Researcher: The target is bacterial hydroxymyristoyl-ACP dehydratase: MKLNRNLYKIINKETVGEVTTYIITLIPSCVIYAAHFPGMPITPGVCQIQMTKELLEDCLNRTLRISGVKNAKFVSVLTPTDKPIRVSLNKIKQEDNQFKVQAVIADDDTTYAKLSLQTVIA

The starting minibinder is: DNKILKILVKLFLGAAPPEDETEKEILEKLRKIVSAFEEEFGNDEDMEFIREAIKLAKEFLKSQ

Modeller: All structures here are predicted, and every binding outcome is computed from their interfaces rather than measured.

Researcher: What does A36K+M47K do to the binder?

Modeller: It is predicted to weaken binding sharply. In helix 2, position 36 trades contact with target H36 for A35. The loop lysine at 47 keeps methionine's neighbours, target K2, L3 and Q50, and hydrogen-bonds to the M1 backbone. A positive charge beside K2 and the oily L3 may outweigh that bond.

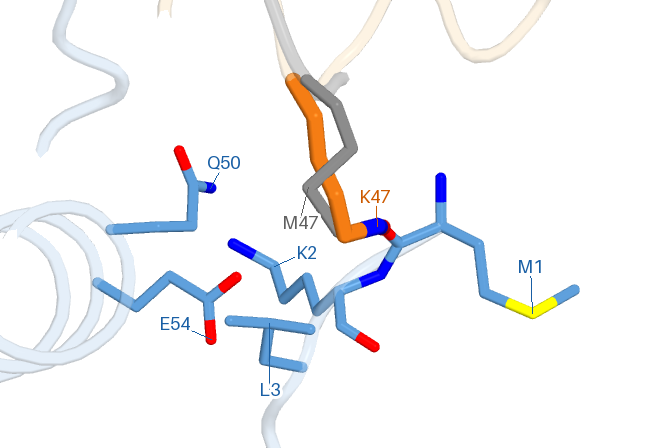
M47K beside target M1, K2, L3 and Q50, with the old side chain gray, the new one orange and target residues blue. These views use one predicted model apiece and draw its polar contacts as dashes; some don't hold up in repeat predictions, and the text doesn't count them.

Researcher: And F12W+F49W?

Modeller: Computed binding goes far down. W12 reaches target V46, and W49 in helix 3 keeps phenylalanine's hydrophobic patch: target V46, I49, I66 and V69. But binder K10 loses its backbone hydrogen bond to target G45, and binder I50 leaves V46, so the larger rings may displace their neighbours.

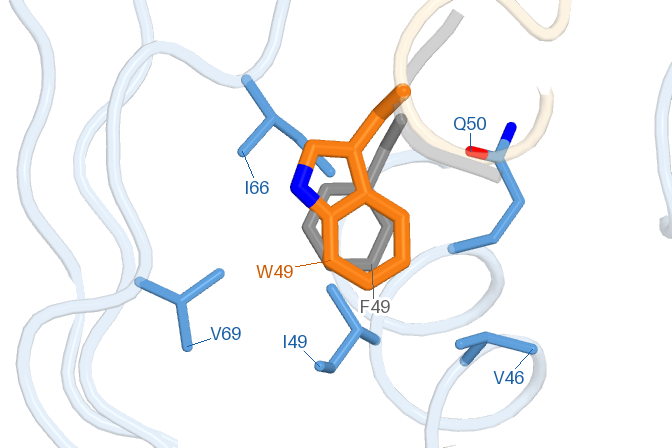
F49W among target V46, I49, I66 and V69.

Researcher: How does D46F+F49I fare?

Modeller: It is far inferior by the score, with no reliable placement on the target. The swaps remove an aspartate that hydrogen-bonds to the backbone of target M1 and the ring covering the hydrophobic patch. Either loss could matter.

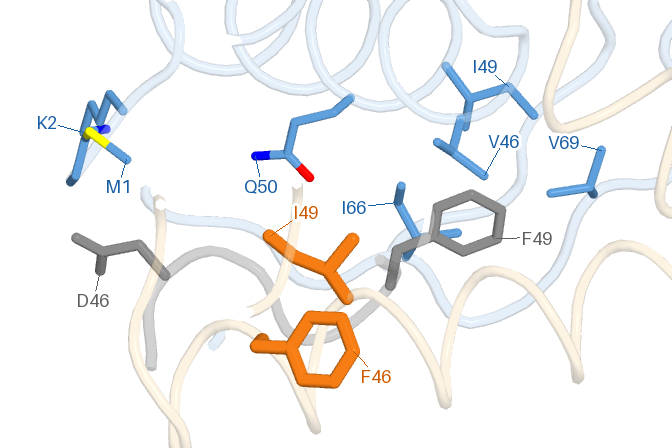
D46F+F49I laid onto the earlier design's pose, near target M1, V46, I49 and I66.

Researcher: What about L11N+D44L+I50Y?

Modeller: Predicted binding weakens greatly, and the binder's position is uncertain. Binder L11 and I50 originally rest against target V46, while binder D44 bonds to the M1 backbone. Changing that hydrophobic cover and removing the carboxylate may both hurt.

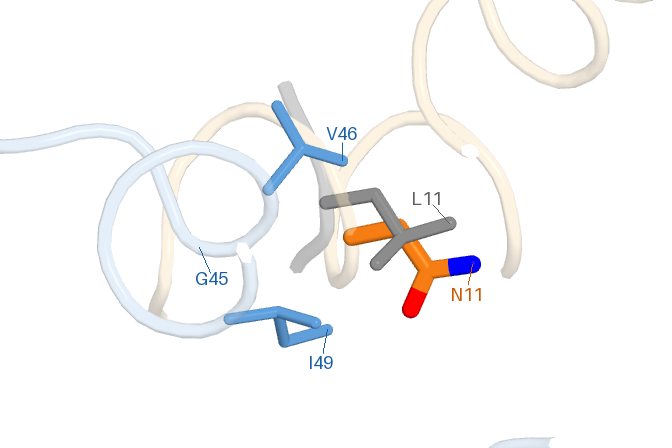
L11N near target G45, V46 and I49.

Researcher: Take E40I+D44L+F49N.

Modeller: Computed binding drops steeply. I40 still touches target V31, and L44 touches M1 but loses the hydrogen bond. The small, polar N49 retains only target I66, probably leaving much of the hydrophobic patch bare.

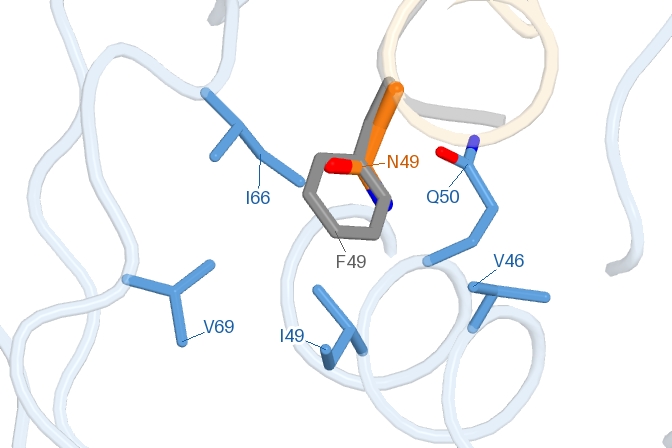
F49N facing target V46, I49, I66 and V69.

Researcher: What happens with L11Y+M47R?

Modeller: By the score it is much inferior, and no dependable pose emerges. Tyrosine may crowd the spot where the backbone of binder L11 bonds to target G45 and V46, and arginine would bring positive charge near target K2.

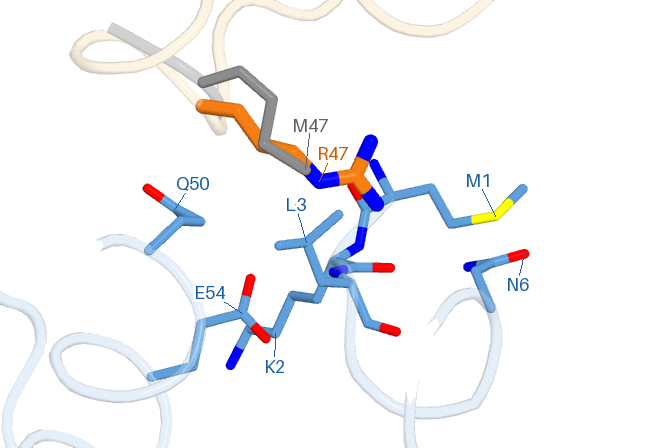
M47R near target M1, K2, L3 and Q50.

Researcher: And K10F+G14M+D46V?

Modeller: That is predicted to weaken binding considerably. F10 stays against target F74, and M14 packs against I42, P44, G45 and F74, which glycine only grazed. But the binder shifts, and its positions 10, 44 and 46 all lose hydrogen bonds to the target backbone. The added contacts apparently cannot compensate.

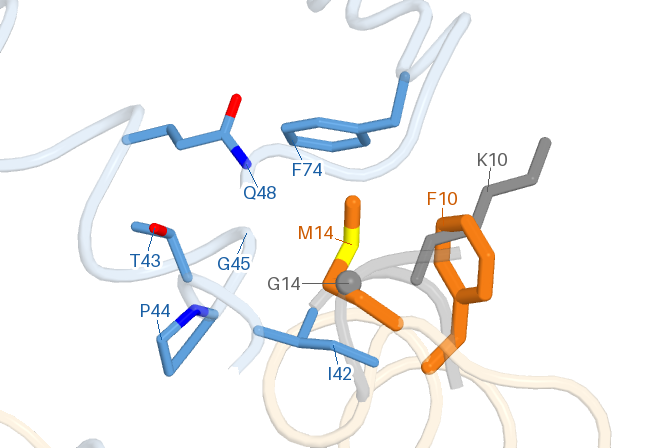
K10F+G14M beside target I42, P44, G45 and F74.

Researcher: What does F37L+M47F give?

Modeller: Computed binding goes up, making this the best design so far, and both swaps carry forward. L37 in helix 2 keeps target P44 and exchanges V46 and C47 for I32. F47 holds methionine's contacts and adds target M1. An uncharged ring plausibly suits the M1 and L3 side chains, though either swap could supply the gain.

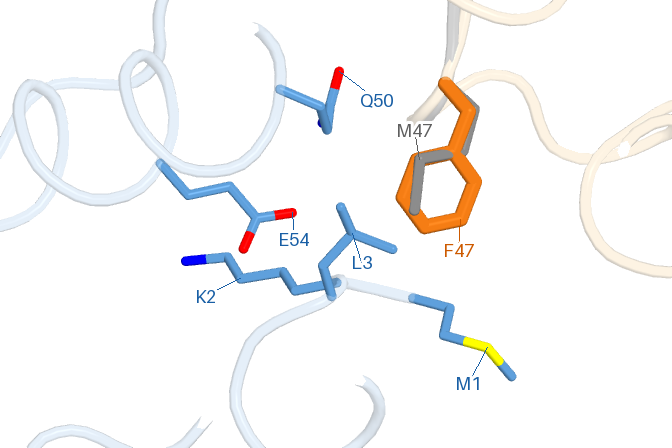
M47F against target M1, K2, L3 and Q50.

Researcher: On that design, how does L11G+E28F do?

Modeller: It is far inferior by the score. Glycine preserves the backbone hydrogen bonds to target G45 and V46 but loses leucine's packing against V46. Position 28 has no lasting contact either way. This suggests the leucine side chain matters, though glycine could also loosen helix 1.

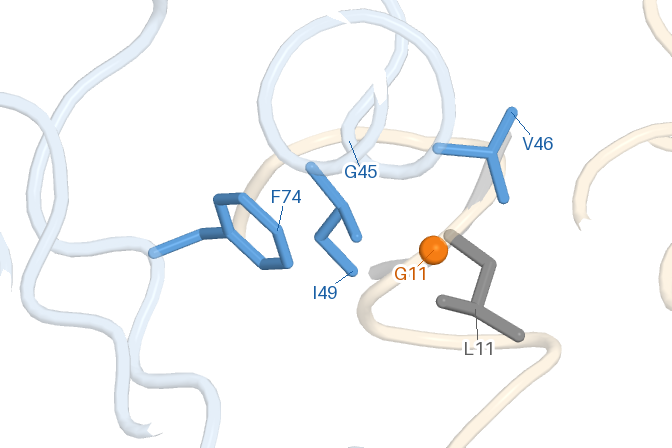
L11G beside target G45 and V46.

Researcher: What about D44K+F47I+F49Y?

Modeller: Computed binding falls a long way. K44 touches target M1, but I47 gives up M1, K2 and L3, keeping only Q50. Y49 retains phenylalanine's contacts while bringing a hydroxyl to a hydrophobic surface. Lost packing and misplaced polarity are both plausible causes.

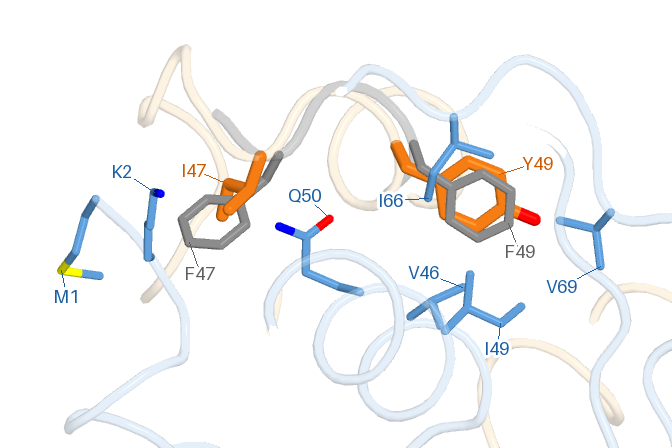
F47I+F49Y near target M1, Q50, I49 and I66.

Researcher: And A15W+D46R?

Modeller: The pair is predicted to weaken binding greatly. W15, in the loop after helix 1, gains contact with target V75, S76 and V77. R46 loses aspartate's hydrogen bonds with target M1 and Q50 and sits near K2, where the like charges probably repel.

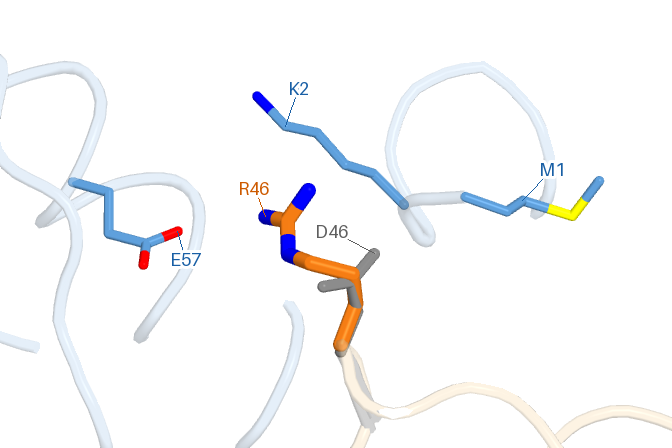
D46R near target M1, K2 and E57.

Researcher: How does K10N+A36H+I50T compare?

Modeller: It is superior by the score, so all three swaps enter the best design so far. N10 keeps target F74, while the smaller T50 keeps V46 and releases Q50. Histidine at 36 packs against target I32 and A35, which alanine only brushed. That fuller fit may help, but its share cannot be separated.

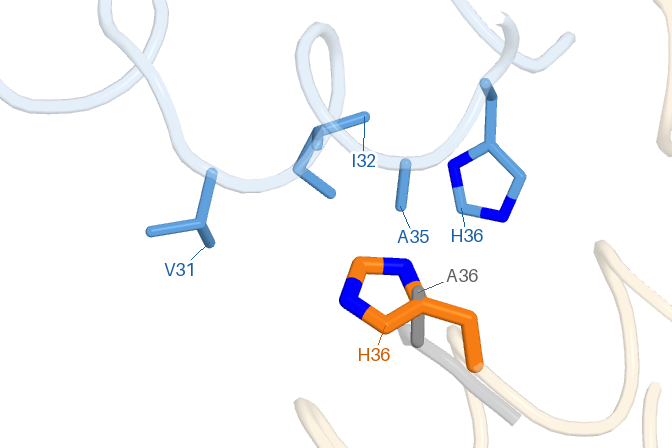
A36H beside target V31, I32, A35 and H36.

Researcher: From there, what does H36E+D46E do?

Modeller: Computed binding goes down. E36 hydrogen-bonds to the target's H36 but leaves I32. E46 forms salt bridges with target K2 and K53 but loses the bond to the M1 backbone. The new polar contacts, perhaps exposed to water, seem worth less than those they replace.

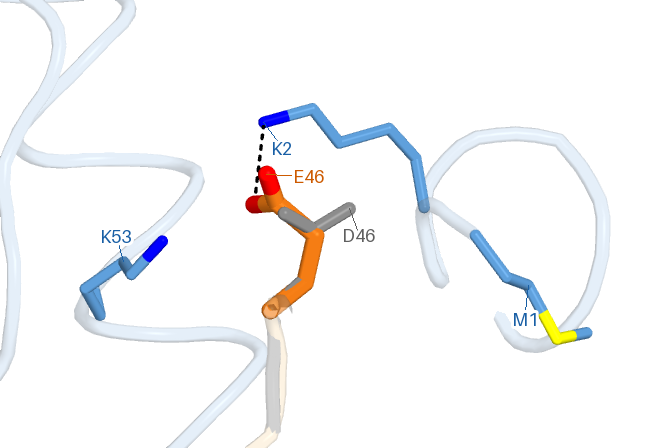
D46E near target M1, K2 and K53.

Researcher: And H36V+T50I?

Modeller: This variant is inferior by the score. V36 keeps target A35 but loses I32, while isoleucine at 50 regains Q50. Some packing returns elsewhere, yet binder F41 and D44 lose their hold on target M1. Those losses may outweigh the gains.

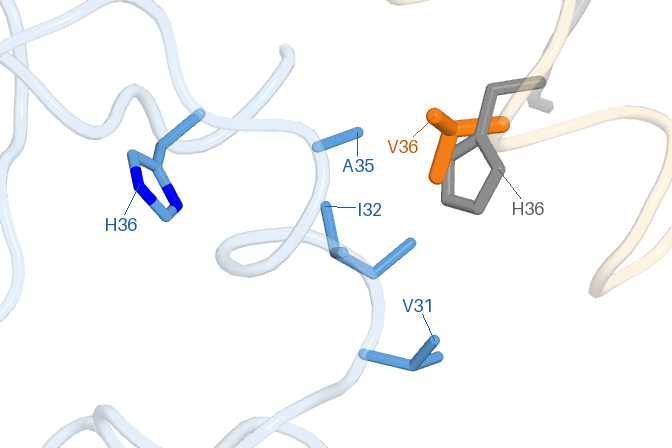
H36V beside target I32 and A35.

Researcher: What of D46E+F49I?

Modeller: It is predicted to weaken binding. Glutamate again trades the bond to target M1 for salt bridges with K2 and K53. Isoleucine keeps target I66 and V69 but misses I49, suggesting that it covers the patch less well than a flat ring.

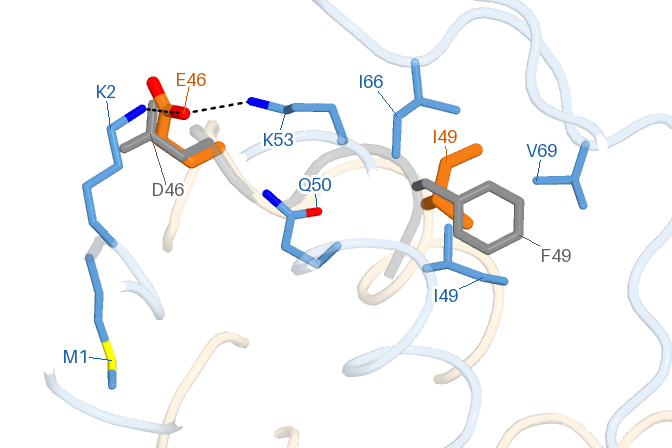
D46E+F49I near target K2, K53, I49, I66 and V69.

Researcher: How about F41D+D46Q?

Modeller: Computed binding goes down heavily. Binder F41, in helix 2, packs against target M1, L3 and I32, whereas aspartate scarcely reaches M1. Q46 loses the hydrogen bonds with target M1 and Q50. Both swaps likely loosen the grip on the start of the target chain.

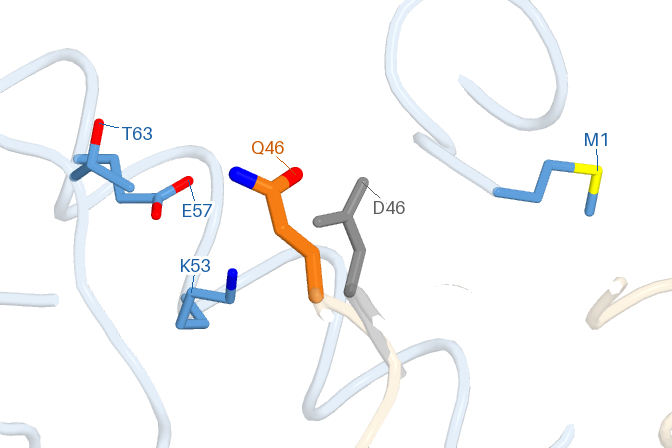
D46Q near target M1, K53 and T63.

Researcher: And A15I+D44V+T50W?

Modeller: By the score, that is greatly inferior. I15 keeps alanine's contact with target V77. W50 adds target C47 and Q50 and bonds to the V46 backbone. However, binder positions 44 and 46 both lose their bonds to M1, and binder L37 leaves P44. Tryptophan's bulk may compound the loss of the aspartate.

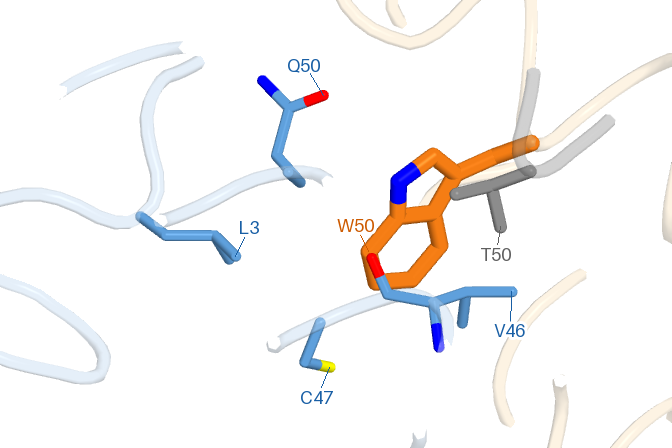
T50W among target L3, V46, C47 and Q50.

Researcher: What does N10H+L13N+E40K bring?

Modeller: Predicted binding weakens. H10 only skims target F74, and N13 moves from target F37 to I42. K40 keeps target V31 and adds M1. Poorer hydrophobic cover from helix 1 is one possible reason.

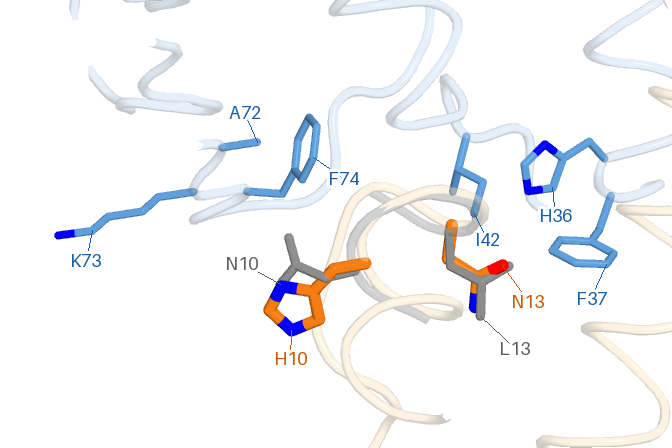
N10H+L13N near target F37, I42 and F74.

Researcher: And L13F+A16P?

Modeller: This is predicted to strengthen binding, and both swaps are kept. F13 leaves target F37 and only brushes I42, T43 and G45, while P16 lightly touches F74 and V75. The contacts do not explain the gain, although proline might stiffen the binder's loop.

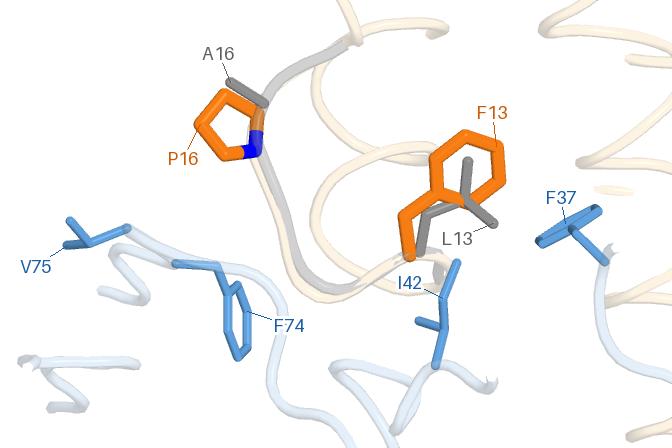
L13F+A16P near target F37, I42, F74 and V75.

Researcher: Which design is best overall?

Modeller: That last variant, which combines F37L+M47F, K10N+A36H+I50T and L13F+A16P. It is far superior to the start by the score, with a confidently predicted interface.

Its sequence is: DNKILKILVNLFFGAPPPEDETEKEILEKLRKIVSHLEEEFGNDEDFEFTREAIKLAKEFLKSQ

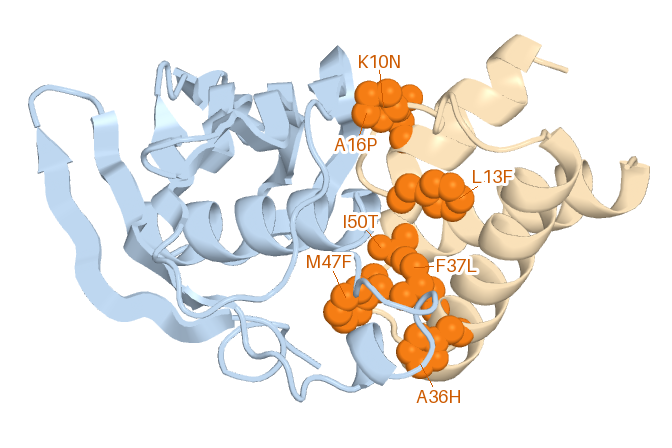
The whole final complex, with the target pale blue, the binder pale orange and side chains that differ from the start as orange spheres.

Researcher: What does this target want from a binder?

Modeller: The predictions favor well-fitted hydrophobic side chains supported by hydrogen bonds to the target backbone, though every variant combines swaps, so individual preferences are inferences.

Binder L11 covers target V46 while its backbone bonds to G45 and V46. Binder F49 spans target V46, I49, I66 and V69, beside a salt bridge from binder E48 to target R65. Around target M1 and L3, the predictions favor phenylalanines at binder positions 41 and 47, with short aspartates at 44 and 46 bonding to the M1 backbone. Medium-sized residues complete the fit: binder H36 against target I32 and A35, L37 against P44, and T50 against V46.

The predictions disfavor positive charge near target K2, large aromatics at binder position 50, and every replacement tried for binder L11, D44, D46 or F49. Extra contacts or salt bridges are not expected to help when they cost these anchors.